Antibody substitutions at a strand and helix of YflT

An isoleucine on a strand of the heat induced stress protein YflT offers a binder both a nonpolar side chain to cover and a backbone to hydrogen-bond with. The site also takes in a polar loop and a helix bearing charged residues. The binder is an antibody Fv. All structures and effects on binding here are computed, with outcomes judged from predicted interfaces, and none is measured.

Target: MSEKLKAVVASTFIDKDTKEKHEVGSTYETESPDRISYLQEKGYLEESKHPPEDKGEEGNEENEFPKHSGGGYYELSNGEKVKGKEEAQKAQSDLDAGE

Starting design: VH: QVQLVQSGAEVKKPGSSVKVSCKASGYTFDYYSISWVRQAPGQGLEYLGIINPADGRTNYNEKFKGRVTITADKSTSTAYMELSSLRSEDTAVYYCARGPELYVDTDSGFDVWGQGTMVTVSS VL: DVVMTQSPLSLPVTLGQPASISCRSSQSLVNSYGKNELYWFQQRPGQSPRRLIYEASNRDSGVPDRFSGSGSGTDFTLKISRVEAEDVGVYYCMQSRKSPYTFGQGTKLEIK

The predicted pose of the binder on its target:
Amino acid sequence: MSEKLKAVVASTFIDKDTKEKHEVGSTYETESPDRISYLQEKGYLEESKHPPEDKGEEGNEENEFPKHSGGGYYELSNGEKVKGKEEAQKAQSDLDAGE
Amino acid sequence: QVQLVQSGAEVKKPGSSVKVSCKASGYTFDYYSISWVRQAPGQGLEYLGIINPADGRTNYNEKFKGRVTITADKSTSTAYMELSSLRSEDTAVYYCARGPELYVDTDSGFDVWGQGTMVTVSS
Amino acid sequence: DVVMTQSPLSLPVTLGQPASISCRSSQSLVNSYGKNELYWFQQRPGQSPRRLIYEASNRDSGVPDRFSGSGSGTDFTLKISRVEAEDVGVYYCMQSRKSPYTFGQGTKLEIK
């Protein structure tokens, strides 16, 4: 059973698929990490908190690759997306070395 | 048919304010954001800011934050842009444009533009 | 701010020949859905801007198929396969990936 992702609504929007209106301050739920990330990027949802895993998984700088792009995908410096954080880190390391 | 119709041209003195209206028709006003863009004579396009008519929230280009105020009146389907402390450099055509759909999707905005409002700032 | 750089800024073209306009951004325009938040606008003399292309490559309804957009990430191109007299005007790219939204400087297309 997939767990729903939650975020607080920062600006009112209407979900195109459900037609449901989500007002500022309410909680938005979805099973899609890409949807959460997109709505956060557009300012409709507040930024998510760090996951409960506790480790310093935040080693990446804002402008560094690989970048989390939602759905478990990470964007590499060449614009390609790789599923899985460890896989993306390896692929980015290979790109950096093969420059 | 979807339209954005703006108020008429204005001539203003330095230090005064101008308020341009943008009346929407042919669509549900609350379902789209409204953006404002200006163009000085012979120059390119410059973004001023955006309003979400559903909740009144705005986001301004920092260059203009403090002089620009964007509002929306849902009952008349009209957005407004007010620019204060006018200078001669503010002489431009001011456009409203329908911004991103509040039915949040990957689809983009700026699909419909008003006809533009010339604001001339001179002594 | 994301800087949008167009080239060329002036583009004289012989009627019936192809035209190509480049737009480069200072940051990637790819969003969480993998879509590029890049637009092309046409502004004919004395008129409001008109959207031609959204999401880098999608042509708006009513835009002739001689217009095409391509590119991804930071490099984008607008092409006109056969320039017609009505294509005269200034072309702008715009990004909506980051606030404030920013435009390229514009490319003035003229028939020579």

Numbering is sequential along each chain. At the start, heavy-chain CDR-H2 meets the target loop at A10 to T12, CDR-H3 pairs with target I14, and the light chain lies against the helix carrying target Y38, E41 and K42. Each trial makes one substitution in the baseline, the best design so far.

In the heavy-chain N52L variant, predicted recognition of the target is poorer than in the baseline. The CDR-H2 asparagine hydrogen-bonds to target S11 and the backbone of T12. The variant cannot be placed with confidence, plausibly because leucine, though similar in size, has no amide to make those bonds. The baseline stands.

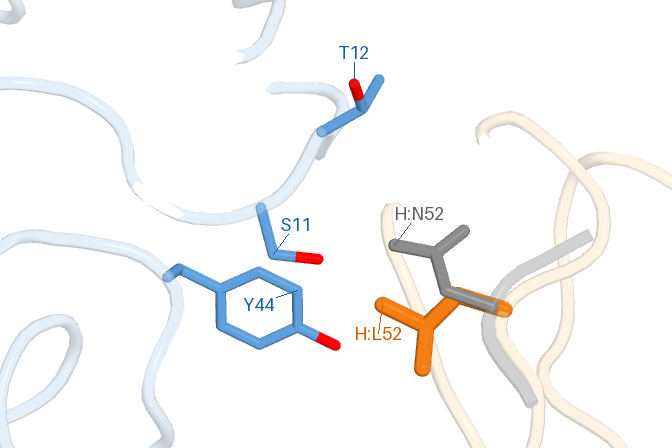
Heavy-chain N52L laid onto the baseline pose, with the old side chain gray, the new one orange and target S11, T12 and Y44 blue. These views use one predicted model apiece and draw its polar contacts as dashes; the discussion ignores those that don't recur across predictions.

When you put heavy-chain L102D into the binder, predicted affinity falls. This CDR-H3 leucine rests against target Y44 and bonds backbone to backbone with target I14. With aspartate the binding geometry is uncertain, and a charge is probably costly in these nonpolar surroundings. Leucine stays.

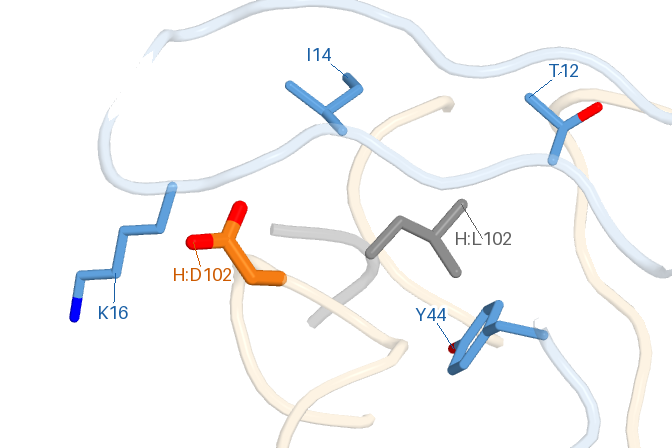
Heavy-chain L102D laid onto the baseline pose, near target I14 and Y44.

Were the binder to take on heavy-chain N52H, the expected result would be weaker binding. No reliable pose replaces the one with asparagine bonded to target S11 and T12. Histidine can hydrogen-bond, but its ring likely presents the wrong geometry. The substitution is dropped.

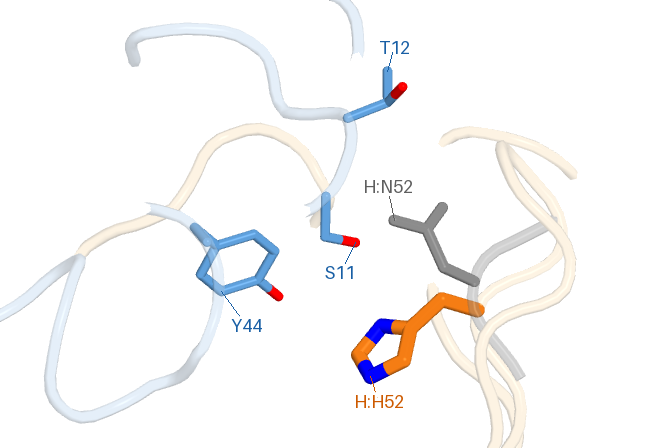
Heavy-chain N52H beside target S11, T12 and Y44.

In the heavy-chain Y103I variant, modelled recognition is improved over the baseline. Both side chains lie against target I14 and K16 from CDR-H3, and the pose shifts. The unchanged partners do not explain the gain, though beta-branched isoleucine may favor the extended backbone that pairs with the target strand. This becomes the baseline.

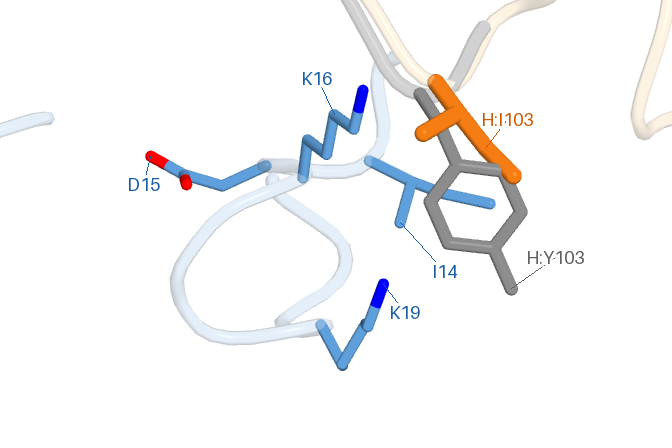
Heavy-chain Y103I with target I14, D15, K16 and K19.

When you put heavy-chain D55L into the binder, computed affinity falls sharply. The CDR-H2 aspartate hydrogen-bonds to target S11 and T12, including the T12 backbone, and touches target V24. Leucine leaves the complex poorly defined, suggesting that nonpolar contact cannot replace the carboxylate's bonds. Aspartate is kept.

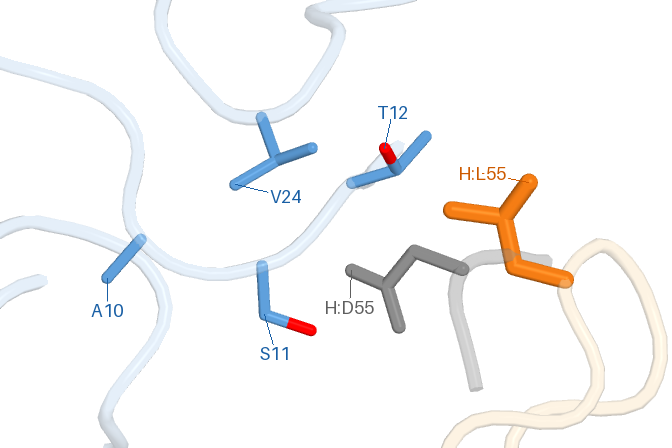
Heavy-chain D55L among target A10, S11, T12 and V24.

Were the binder to take on heavy-chain N52Y, the result would be a large predicted loss of binding. The variant has no dependable placement. A tyrosine ring is probably too large for the spot where asparagine reaches target S11 and T12. The baseline is unchanged.

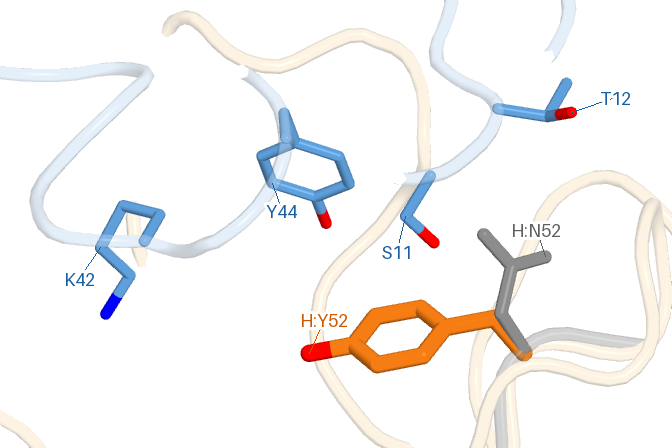
Heavy-chain N52Y laid onto the baseline pose, near target S11, T12, K42 and Y44.

In the heavy-chain Y31R variant, predicted recognition is about equal to that of the baseline. Arginine in CDR-H1 leans on target I14 as tyrosine does, perhaps through its aliphatic stem. The pose shifts, and a backbone hydrogen bond between light-chain S32 and target E41 disappears. Tyrosine remains.

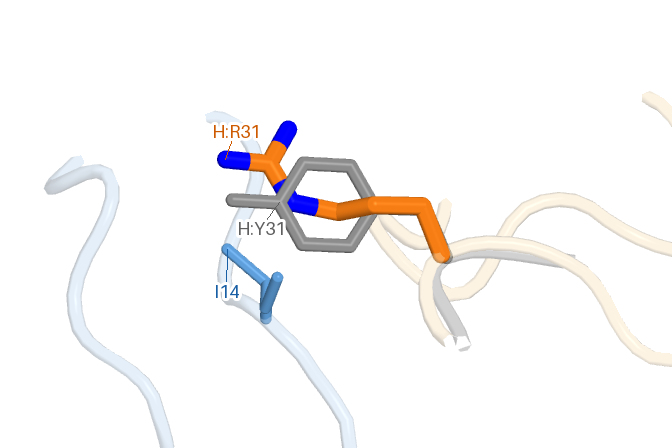
Heavy-chain Y31R against target I14, with the baseline laid onto the new pose.

When you put light-chain E37R into the binder, modelled affinity drops steeply. The CDR-L1 glutamate forms a salt bridge with target K42, whereas arginine yields no trustworthy arrangement. Reversing the charge presumably turns attraction into repulsion. Glutamate stays.

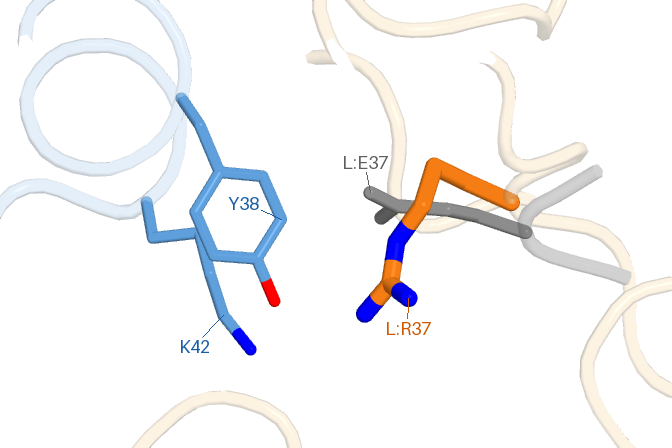
Light-chain E37R near target Y38 and K42.

Were the binder to take on light-chain E37Y, the expected result would be much weaker binding. Tyrosine cannot form the salt bridge to target K42, and the pose is again uncertain. Since a neutral replacement also fares badly, losing the negative charge seems to matter in itself, although bulk may contribute in both variants. The baseline holds.

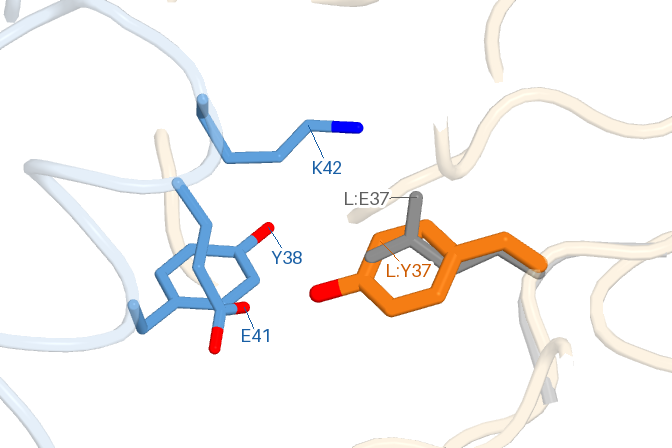
Light-chain E37Y laid onto the baseline pose, near target Y38, E41 and K42.

In the light-chain S32A variant, computed recognition roughly matches the baseline. The CDR-L1 serine touches target S37 and Y38 and hydrogen-bonds to target E41. Alanine keeps the packing in a shifted pose and gives up the bonds, which therefore look dispensable. It is not carried forward.

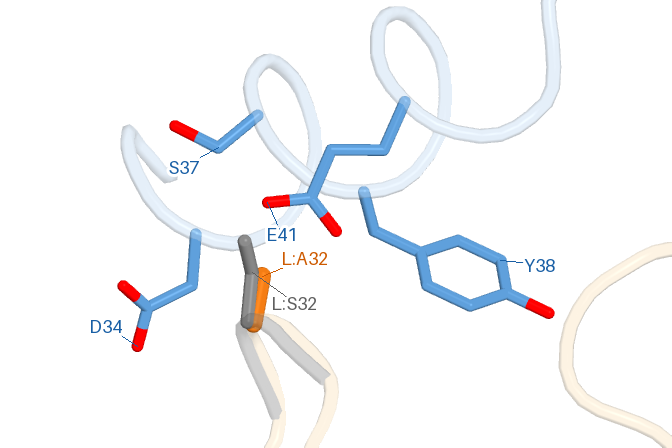
Light-chain S32A by target S37, Y38 and E41, with the baseline laid onto the new pose.

When you put heavy-chain N52H into the binder, now alongside heavy-chain I103, predicted affinity falls. The bonds to target S11 and T12 once more give way to an unreliable pose, so the altered CDR-H3 does not appear to compensate. Asparagine is retained.

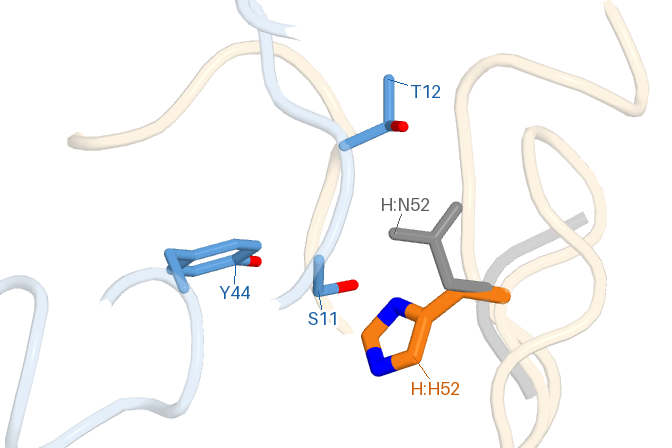
Heavy-chain N52H with target S11, T12 and Y44.

Were the binder to take on heavy-chain S33L, the result would be a predicted improvement in binding. The CDR-H1 serine has no consistent contact with the target, while leucine just grazes target Y44. So faint a contact is an incomplete explanation, and leucine may also fill space or steady neighboring loops. It joins the baseline.

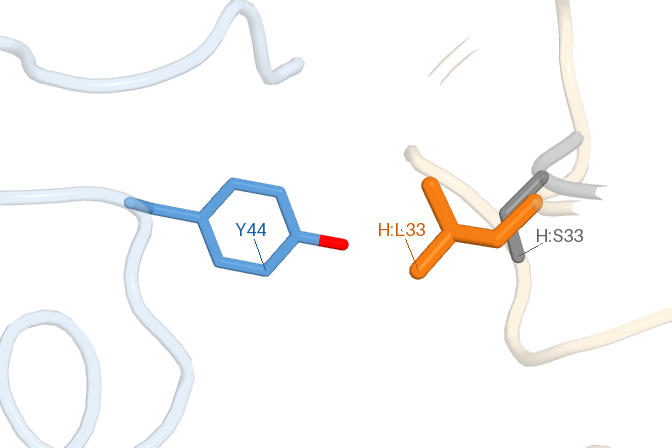
Heavy-chain S33L near target Y44.

In the heavy-chain L102Y variant, modelled recognition is far poorer than in the baseline. Tyrosine keeps leucine's backbone bond to target I14 and adds packing against target T12, F13, I14 and Y44, while a salt bridge from heavy-chain D107 to target K42 is lost. The rigid ring may crowd the strand, so added contact need not mean better fit. Leucine stays.

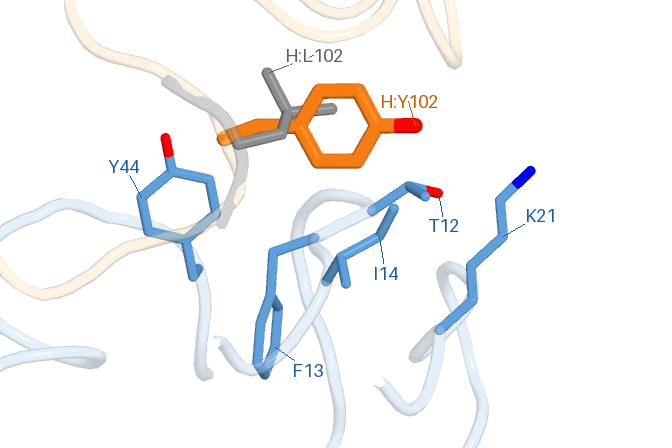
Heavy-chain L102Y among target T12, F13, I14 and Y44, with the baseline laid onto the new pose.

When you put light-chain S32K into the binder, computed affinity holds. Lysine trades serine's hydrogen bonds to target E41 for a salt bridge, keeping contact with target Y38 but not S37. Elsewhere, heavy-chain L102 gains contact with target F13, and light-chain E37 no longer sits near the like charge of target E41. However, heavy-chain D107 loses its bridge to target K42, and light-chain Y33 leaves target D34. These changes may cancel, and serine is kept.

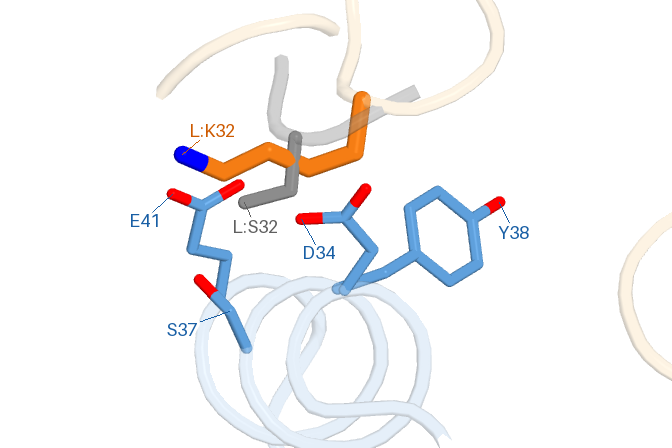
Light-chain S32K with target D34, S37, Y38 and E41.

Were the binder to take on heavy-chain E101S, the expected result would be improved binding. Either residue at this CDR-H3 position only brushes target Y44. Heavy-chain T106 gains contact with target K16, and the heavy-chain D107 bridge to target K42 goes, so that bridge seems inessential. The benefit is probably indirect, perhaps from letting the loop settle without a partly buried charge. The baseline takes this substitution.

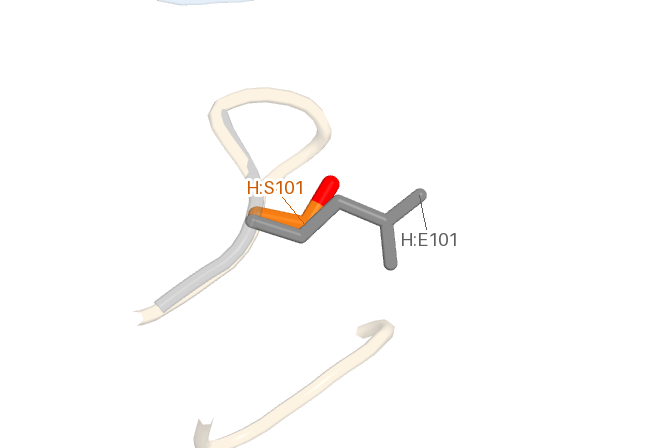
Heavy-chain E101S, with no target residue close enough to draw.

In the heavy-chain L102M variant, predicted recognition is about level with the baseline. Methionine preserves the backbone bond to target I14 and adds contact with target T12, F13 and I14, while heavy-chain R57 loses its bond to the target A10 backbone. A flexible nonpolar chain apparently fits where aspartate and tyrosine do not. Leucine remains.

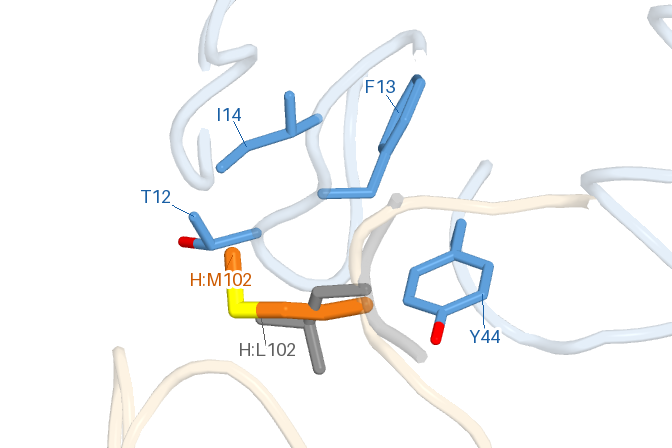
Heavy-chain L102M among target T12, F13, I14 and Y44.

The best design overall carries heavy-chain S33L, E101S and Y103I. It ranks far above the start in predicted binding, and its interface is modelled with confidence.

Final design: VH: QVQLVQSGAEVKKPGSSVKVSCKASGYTFDYYLISWVRQAPGQGLEYLGIINPADGRTNYNEKFKGRVTITADKSTSTAYMELSSLRSEDTAVYYCARGPSLIVDTDSGFDVWGQGTMVTVSS VL: DVVMTQSPLSLPVTLGQPASISCRSSQSLVNSYGKNELYWFQQRPGQSPRRLIYEASNRDSGVPDRFSGSGSGTDFTLKISRVEAEDVGVYYCMQSRKSPYTFGQGTKLEIK

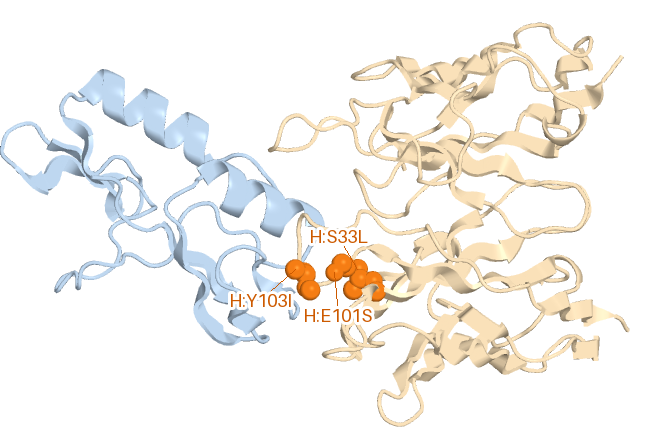
The final complex, with the target pale blue, the binder pale orange and side chains that differ from the start as orange spheres.

Against this target, the predictions favor compact hydrogen-bonding side chains at target S11 and T12, supplied by heavy-chain N52 and D55, and a negative charge facing target K42, supplied by light-chain E37. Along target I14 they favor aliphatic residues, with leucine or methionine at heavy-chain 102 and isoleucine at 103. Heavy-chain V104 also pairs with that strand and covers target F13, L39 and Y44, though no trial varies it.

Near target Y44, the predictions prefer leucine at heavy-chain 33 and serine at heavy-chain 101, despite little direct contact. Heavy-chain 31 and light-chain 32 tolerate the replacements tried. The changes to avoid, by these predictions, are leucine or rings at heavy-chain 52, loss of the carboxylate at heavy-chain 55 or light-chain 37, and an acid or a bulky aromatic at heavy-chain 102.